Mutating a minibinder against a Shewanella tetratricopeptide repeat protein

The target, a tetratricopeptide repeat protein from Shewanella: MADYNVDYLLVADINKGQKLAEKNPDDPLVLLGLAQSYIDGGLYKDAIETLDQLLVINSENTEALGLKASSMYYRDGRVINMDTSLVIARALTLHHEELNTRLLIANDAYLNGNYQKAIDNWNIVLTNKVQVFNRDAINFAIEKSKQKLTQVGFD

The starting binder, 93 residues long: MSAEDLSPGERDEIVRELAREGAEFVYEELGLKEPPSDPFVSIAYSALVQSPRLLDELIALVREGDSPEGKRAREALFRRKVNANPDLWEILA

Backbone model:
């Protein structure tokens, strides 16, 4: 019980979010907050279940779709399978620059050595005008990928 | 009380120290022996600023004093950022 690595504040936030969702099962802000708390804890299965509830209320919530795709990816061991691909496609049809979806594609591409694909998708993130993200992180990731392309002989 | 409130400058100094600590946490988790690069620390700083609730929790832990228990609590909070986007931090390091 005295586990010094336990994030007790996050556990409290999850418990509070669960109670709020029980009282307000149709409030998308409550559901999004709870899903984010689950993601912060690495509880991707629970995040997906919460995001599915949100998507029943608003099936075109692009942030929820992007978070769902990302959570499915980590739940499944860093793979983009057919089910995840369908969620990605839906998110990008509704919002071409959707942050979580584009980050998922770019990061997966980088980790698989597809550096140009990673760059292309991070460049799309940089065009996003509605979601907040760390521009310096994205620019740095692009630069690292360009260096990788140079190392494999692309000029 | 209000006499215990941080000035903006004092708060920013704590945030910069937390950014370095968080960056060092990520490097340690990845098994990297070198200190984090300045660009990586700057990115960690930006990430904390963009997460004000998490940052407030971290600042509260710093203000409770220097202890091994406090450090472990801050590391649990840094792990939230890693869990939210695990691959990005590996790529950036």
């Amino acid at each position: 019980m005295a586990d010094y690595n336990v994030d007790y504040l996050l556990v409290a936030d999850i418990n509070k979010g669960q109670k709020l969702a029980e009282k307000n099962p149709d409030d998308p802000l409550v559901l999004l907050g709870l899903a984010q708390s689950y993601i912060d804890g690495g509880l991707y299965k629970d995040a997906i279940e919460t995001l599915d509830q949100l998507l029943v209320i608003n099936s075109e919530n692009t942030e929820a779709l992007g978070l769902k795709a990302s959570s499915m990816y980590y739940r499944d061991g860093r793979v983009i399978n057919m089910d995840t691909s369908l969620v990605i496609a839906r998110a990008l049809t509704l919002h071409h620059e959707e942050l979580n979806t584009r980050l998922l594609i770019a990061n997966d591409a980088y980790l698989n050595g597809n550096y140009q694909k990673a760059i292309d998708n991070w460049n799309i993130v940089l065009t996003n005008k509605v979601q907040v993200f760390n521009r310096d992180a994205i620019n740095f990731a692009i630069e690292k990928s360009k260096q990788k392309l140079t190392q494999v002989g692309f000029d | 009380m209000s006499a215990e409130d941080l000035s903006p400058g004092e708060r920013d100094e704590i945030v910069r120290e937390l950014a370095r600590e968080g960056a060092e946490f990520v490097y340690e988790e990845l098994g990297l022996k070198e200190p984090p690069s300045d660009p990586f620390v700057s990115i960690a700083y930006s990430a904390l600023v963009q997460s004000p609730r998490l940052l407030d929790e971290l600042i509260a832990l710093v203000r409770e004093g220097d202890s091994p228990e406090g450090k472990r609590a801050r590391e649990a909070l840094f792990r939230r950022k890693v869990n939210a986007n695990p691959d990005l931090w590996e790529i950036l390091a």

The site is mostly helical. It runs from the target's Leu10, Asp13 and Asp40, past Tyr74, Arg78 and Asn107, to Asn134, Phe140 and Lys144. The binder meets it mainly with helices 2, 4 and 5. All structures and binding outcomes here are computed from models, not measured. Mutations are always in the binder, and each variant is built on and compared with the current lead, initially the starting design.

We begin in helix 5 with Leu88Val/Leu92Ile. Leu88 grazes the target's Asn107 and Ala137, while Leu92 rests on its Ala137, Phe140 and Ala141. The modelled interaction gets weaker. Val88 remains marginal, and Ile92 loses Ala137 and a backbone hydrogen bond to the target's Lys144. Branching near the backbone may suit this patch less well.

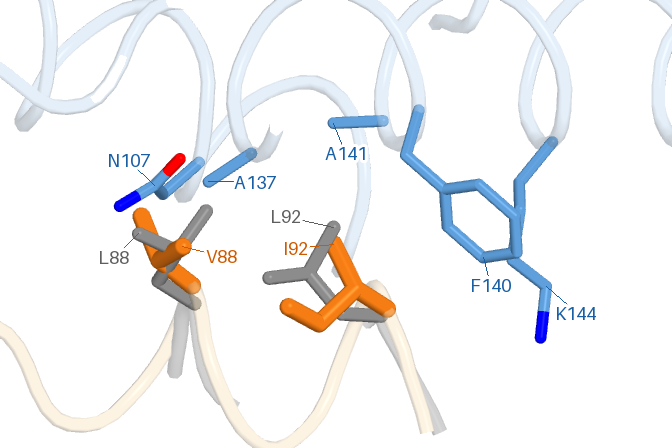
Leu92Ile and Leu88Val by the target's Asn107, Ala137 and Phe140, with old side chains gray, new ones orange and target residues blue. Only one of the repeated predictions is pictured each time, with dashes for its possible hydrogen bonds; the text counts only contacts that most of the models share.

In Ala47Glu/Arg72Ala/Ala84Arg, Ala47 starts out brushing the target's Asn134, Arg72 lies against its Tyr4, and Ala84 hardly reaches its Gln36, Ile39 and Asp40. The combination is predicted to be helpful and becomes the current lead. Ala72 gives up its contact, but Glu47 hydrogen-bonds to Asn134, and Arg84 packs against Gln36 and forms a salt bridge with Asp40. The longer side chains probably reach polar partners that alanine cannot.

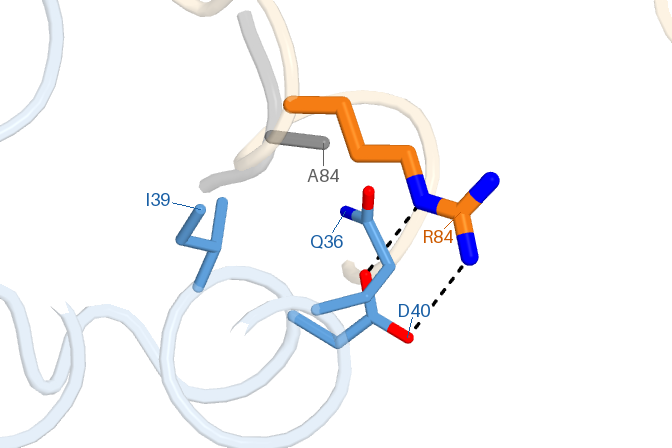
Ala84Arg beside the target's Gln36, Ile39 and Asp40.

Glu47His/Pro68Leu/Pro86Phe changes the Asn134 partner, a proline with no lasting target contact, and a proline resting on the target's Tyr74. The modelled interaction gets much weaker. His47 loses the hydrogen bond, Leu68 finds no partner, and Phe86 leaves Tyr74 and only skims the target's Arg78. Removing prolines may also disturb the binder's local shape.

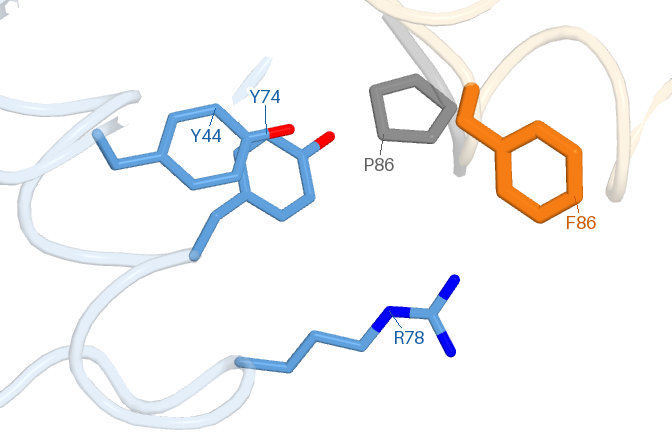
Pro86Phe near the target's Tyr44, Tyr74 and Arg78.

Next comes Asp87Glu/Leu88Ile/Ile91Thr. Asp87 bonds to the target's Tyr74 and Arg78, Leu88 makes only glancing contacts, and Ile91 sits against the target's Asn107, Tyr110 and Trp122. This set is predicted to be harmful, and the binder shifts position. Glu87 keeps the salt bridge but loses Tyr74, while Ile88 packs on the target's Asn107 and Leu111. Thr91 retains only Tyr110, now with a hydrogen bond, and may be too small and polar for the site.

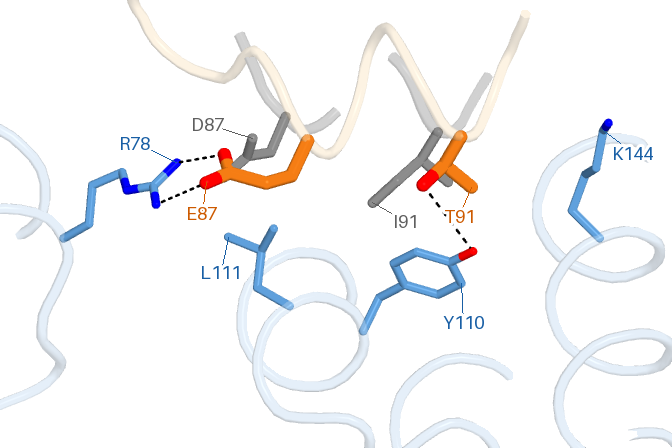
Asp87Glu and Ile91Thr with the target's Arg78, Tyr110, Leu111 and Lys144, the old binder overlaid on the new pose.

Glu47Gly/Ala72Leu/Asn85Tyr replaces Glu47 and Asn85, which hydrogen-bond to the target's Asn134 and Asn107 respectively, along with the non-contacting Ala72. The predicted harm is large. Both hydrogen bonds vanish, Leu72 has no stable partner, and Tyr85 leans on the target's Leu103 instead. That packing apparently cannot offset the losses, and glycine may also loosen helix 2.

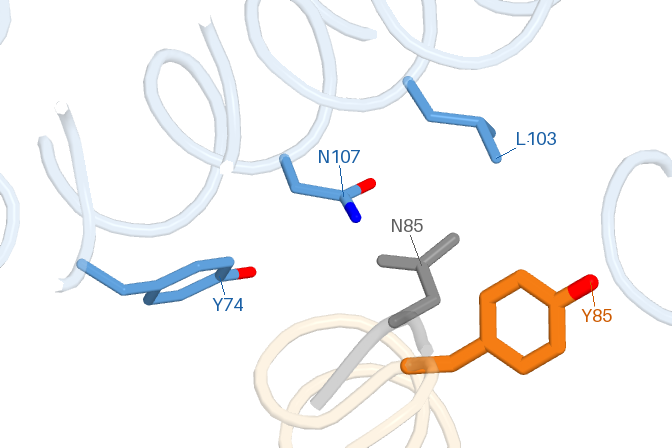
Asn85Tyr among the target's Tyr74, Leu103 and Asn107.

With Gln50Leu/Ala76Gly, the old Gln50 only skirts the target's Phe133, Asn134 and Arg135, and Ala76 has no consistent contact. The modelled interaction gets stronger, making this the current lead. Leu50 packs against Asn134, Gly76 grazes the target's Asp7, and helix 4 gains contacts near the target's N-terminus. Leucine may cover the loop better, or glycine may let the helix settle closer.

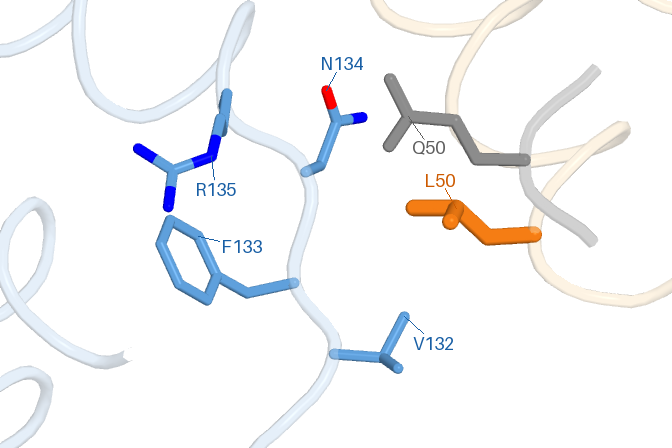
Gln50Leu at the target loop from Val132 to Arg135.

Ser46Asn/Arg80Asn/Ile91Trp alters three interface residues. Ser46 hydrogen-bonds to the target's Asp136, Arg80 pairs with its Asp7, Asp13 and Asp40, and Ile91 nestles among its Asn107, Tyr110, Leu111 and Trp122. The variant is predicted to be very harmful, and the model yields no reliable placement for the binder. Lost charge at 80 and crowding at 91 are plausible causes, but there are no contacts to check.

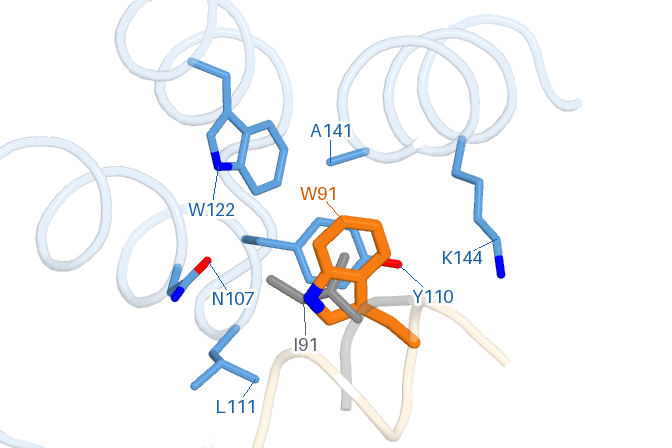
Ile91Trp with the target's Asn107, Tyr110, Leu111 and Trp122.

In Pro68Arg/Arg84Met/Leu88Pro, Pro68 has no steady partner, Arg84 holds the target's Gln36 and Asp40, and Leu88 packs on its Asn107. Here the modelled interaction weakens sharply. Arg68 adds no contact, and Pro88 only grazes Asn107. Met84 touches Asp40 and makes a backbone hydrogen bond to the target's Tyr44, but cannot form a salt bridge. Proline may also distort helix 5.

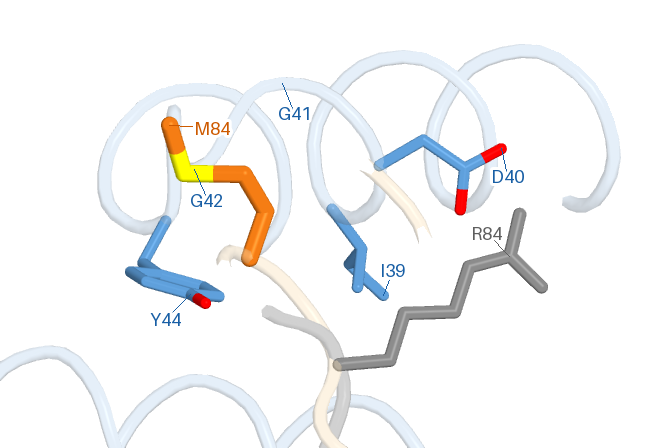
Arg84Met near the target's Ile39, Asp40 and Tyr44, the old binder overlaid on the new pose.

Asn85Val/Leu92Trp replaces an asparagine now bonded to the target's Tyr74 and Asn107, and the leucine on its Ala137, Phe140 and Ala141. The pair is predicted to be strongly harmful. Val85 cannot make those side-chain bonds. Trp92 hydrogen-bonds to the backbone of Ala137 but loses Ala141, and helix 2 loses bonds to the target's Asn134 and Asp136, perhaps displaced by the larger ring.

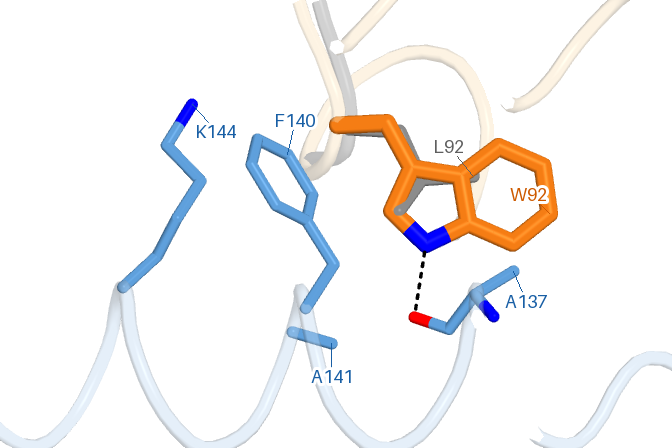
Leu92Trp against the target's Ala137, Phe140, Ala141 and Lys144.

Pro86Ser/Glu90His/Leu92Lys takes out the proline on the target's Tyr74, a glutamate paired with its Arg78, and the same leucine. The modelled interaction gets far weaker, with no trustworthy arrangement of the complex. Lysine would put a charge on a nonpolar patch and histidine would likely forfeit the salt bridge, though neither explanation is tested alone.

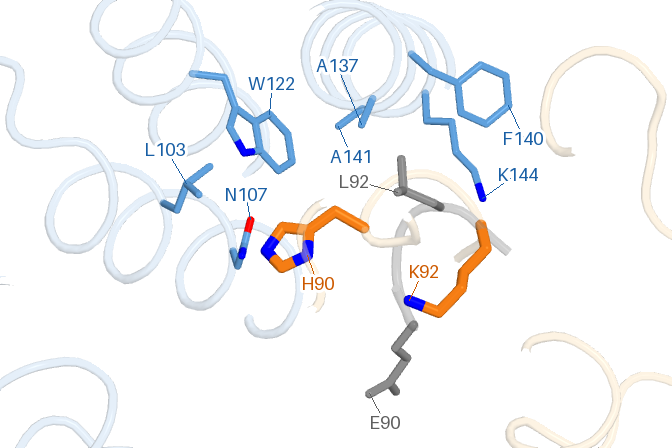
Leu92Lys and Glu90His near the target's Asn107, Ala137 and Phe140, the variant overlaid on the earlier pose.

Then comes Pro39Glu/Ala44Val/Asn85Gln. Pro39 lies on the target's Phe140, Ala44 makes no regular contact, and Asn85 bonds to the target's Tyr74 and Asn107. The modelled interaction strengthens, and this becomes the current lead. Glu39 still packs on Phe140, and Val44 stays out of contact. Gln85 switches partners, hydrogen-bonding to the target's Asn100 and packing on its Leu103. The longer amide may help by combining a polar bond with packing, though the credit cannot be separated.

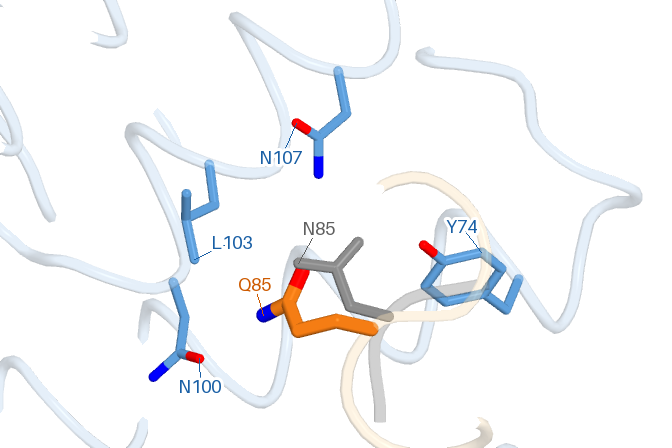
Asn85Gln with the target's Tyr74, Asn100, Leu103 and Asn107.

Arg80Leu/Asn83Ser/Arg84Asn falls in helix 4. Arg80 and Arg84 form salt bridges with the target's Asp13 and Asp40, while Asn83 hydrogen-bonds to its Asp40 and Tyr44. The prediction is that this is harmful. Leu80 packs on the target's Leu9, Ser83 on its Asp40, and Asn84 bonds to its Gln36. Both salt bridges and both Asn83 bonds are gone, probably leaving this acidic patch poorly matched.

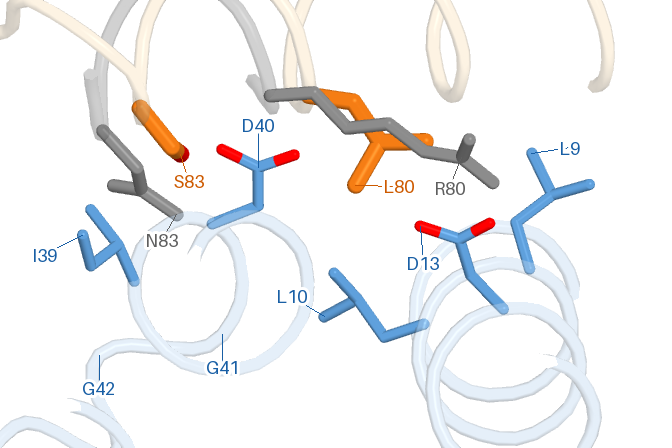
Arg80Leu and Asn83Ser by the target's Leu9, Leu10, Asp13 and Asp40.

Leu50Gln/Ala73Glu/Arg84Ala restores two starting residues, replacing the leucine on the target's Asn134 and the arginine on its Gln36 and Asp40, and changes the non-contacting Ala73. The modelled interaction gets weaker. Gln50 and Ala84 barely reach the target, and Glu73 has no steady contact. This suggests that Leu50, Arg84 or both contribute.

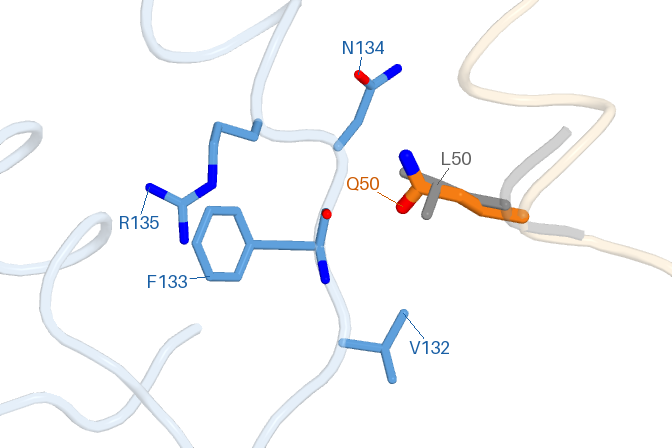
Leu50Gln beside the target's Val132, Phe133, Asn134 and Arg135.

In Glu69Leu/Asp87Trp, Glu69 has no persistent partner, whereas Asp87 bonds to the target's Tyr73, Tyr74 and Arg78. This variant is predicted to be very harmful. Leu69 adds no contact. Trp87 keeps the packing and a bond to Tyr74, but loses the Tyr73 hydrogen bond and the salt bridge. Since glutamate here kept the bridge in a variant also predicted to be harmful, both charge and compact size may matter.

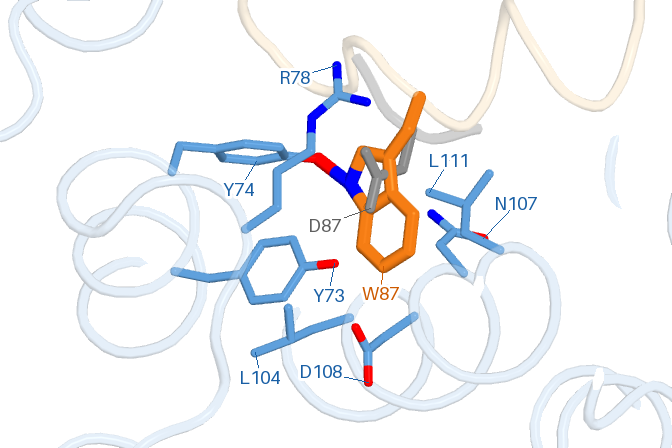
Asp87Trp among the target's Tyr73, Tyr74, Arg78, Asn107 and Leu111.

Glu39Asp/Arg84Tyr changes the glutamate on the target's Phe140 and the arginine on its Gln36 and Asp40. The pair is predicted to be harmless but no real gain, so the current lead stays. Asp39 keeps Phe140. Tyr84 packs on the target's Ile39 and hydrogen-bonds to its Asn100, while the binder's Gln85 gains a bond to the target's Asn107. These contacts seem to compensate for the missing salt bridge.

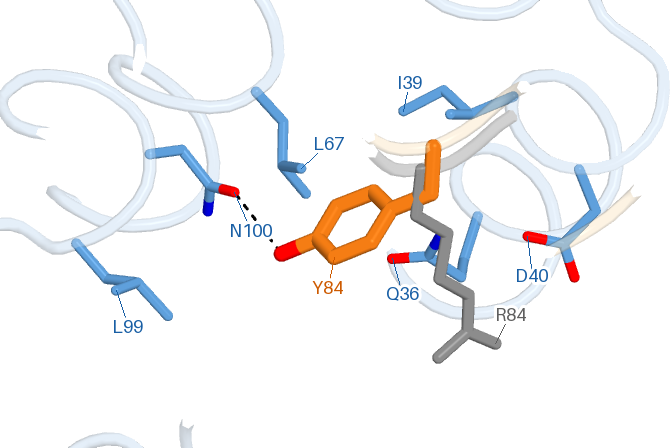
Arg84Tyr near the target's Gln36, Ile39, Asp40 and Asn100.

Glu69Asp/Gly76Tyr/Ile91Phe changes two residues without stable contacts, plus the isoleucine among the target's Asn107, Tyr110, Leu111 and Trp122. The modelled interaction becomes much weaker. Asp69 reaches the target's Tyr4, and Tyr76 its Val6, Leu9 and Leu10. Phe91 trades Asn107 and Leu111 for packing on the target's Ala141 and Lys144, and the binder's Asp87 loses the target's Tyr73. The rings may gain contacts at the expense of the overall fit.

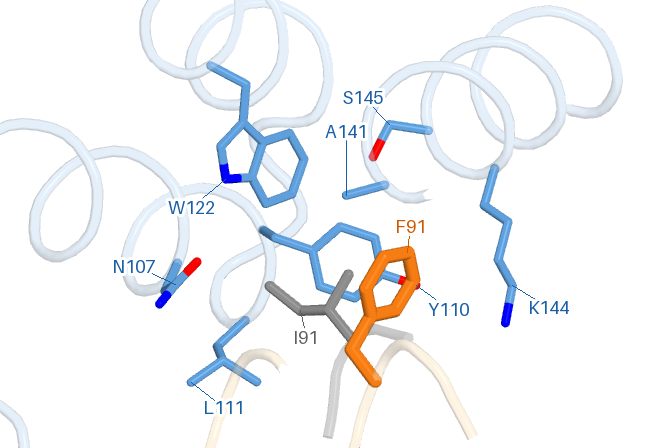
Ile91Phe with the target's Asn107, Tyr110, Leu111, Trp122 and Lys144.

The best design carries Pro39Glu/Ala44Val/Ala47Glu/Gln50Leu/Arg72Ala/Ala76Gly/Ala84Arg/Asn85Gln. Its modelled interaction is much stronger than the starting binder's, and its interface is confidently predicted.

Its sequence is: MSAEDLSPGERDEIVRELAREGAEFVYEELGLKEPPSDEFVSIVYSELVLSPRLLDELIALVREGDSPEGKAAREGLFRRKVNRQPDLWEILA

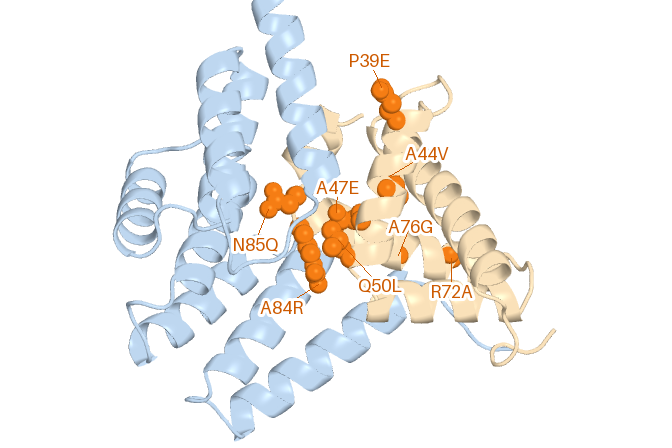
The final complex, target pale blue and binder pale orange, with side chains changed from the start as orange spheres.

Because mutations came in groups, preferences at single positions are inferences. In helix 5, the predictions favor the original residues: Pro86 on the target's Tyr74, acidic Asp87 and Glu90 facing its Arg78, and medium-sized aliphatic side chains at 88, 91 and 92 along its surface from Asn107 to Ala141.

Toward the target's Asp13 and Asp40, they favor the binder's Arg80, Asn83 and a long side chain able to make polar bonds at 84, either arginine or tyrosine. Position 85 suits an amide, with glutamine reaching the target's Asn100 and Leu103. In helix 2, they favor Ile43, Ser46, Glu47 and Leu50 around the target's Asn134 and Asp136, while position 39 accepts proline or either acid against its Phe140.

The predictions argue against aromatic rings at 86, 87, 91 and 92, a charge at 92, proline at 88, and giving up polar bonds for packing alone.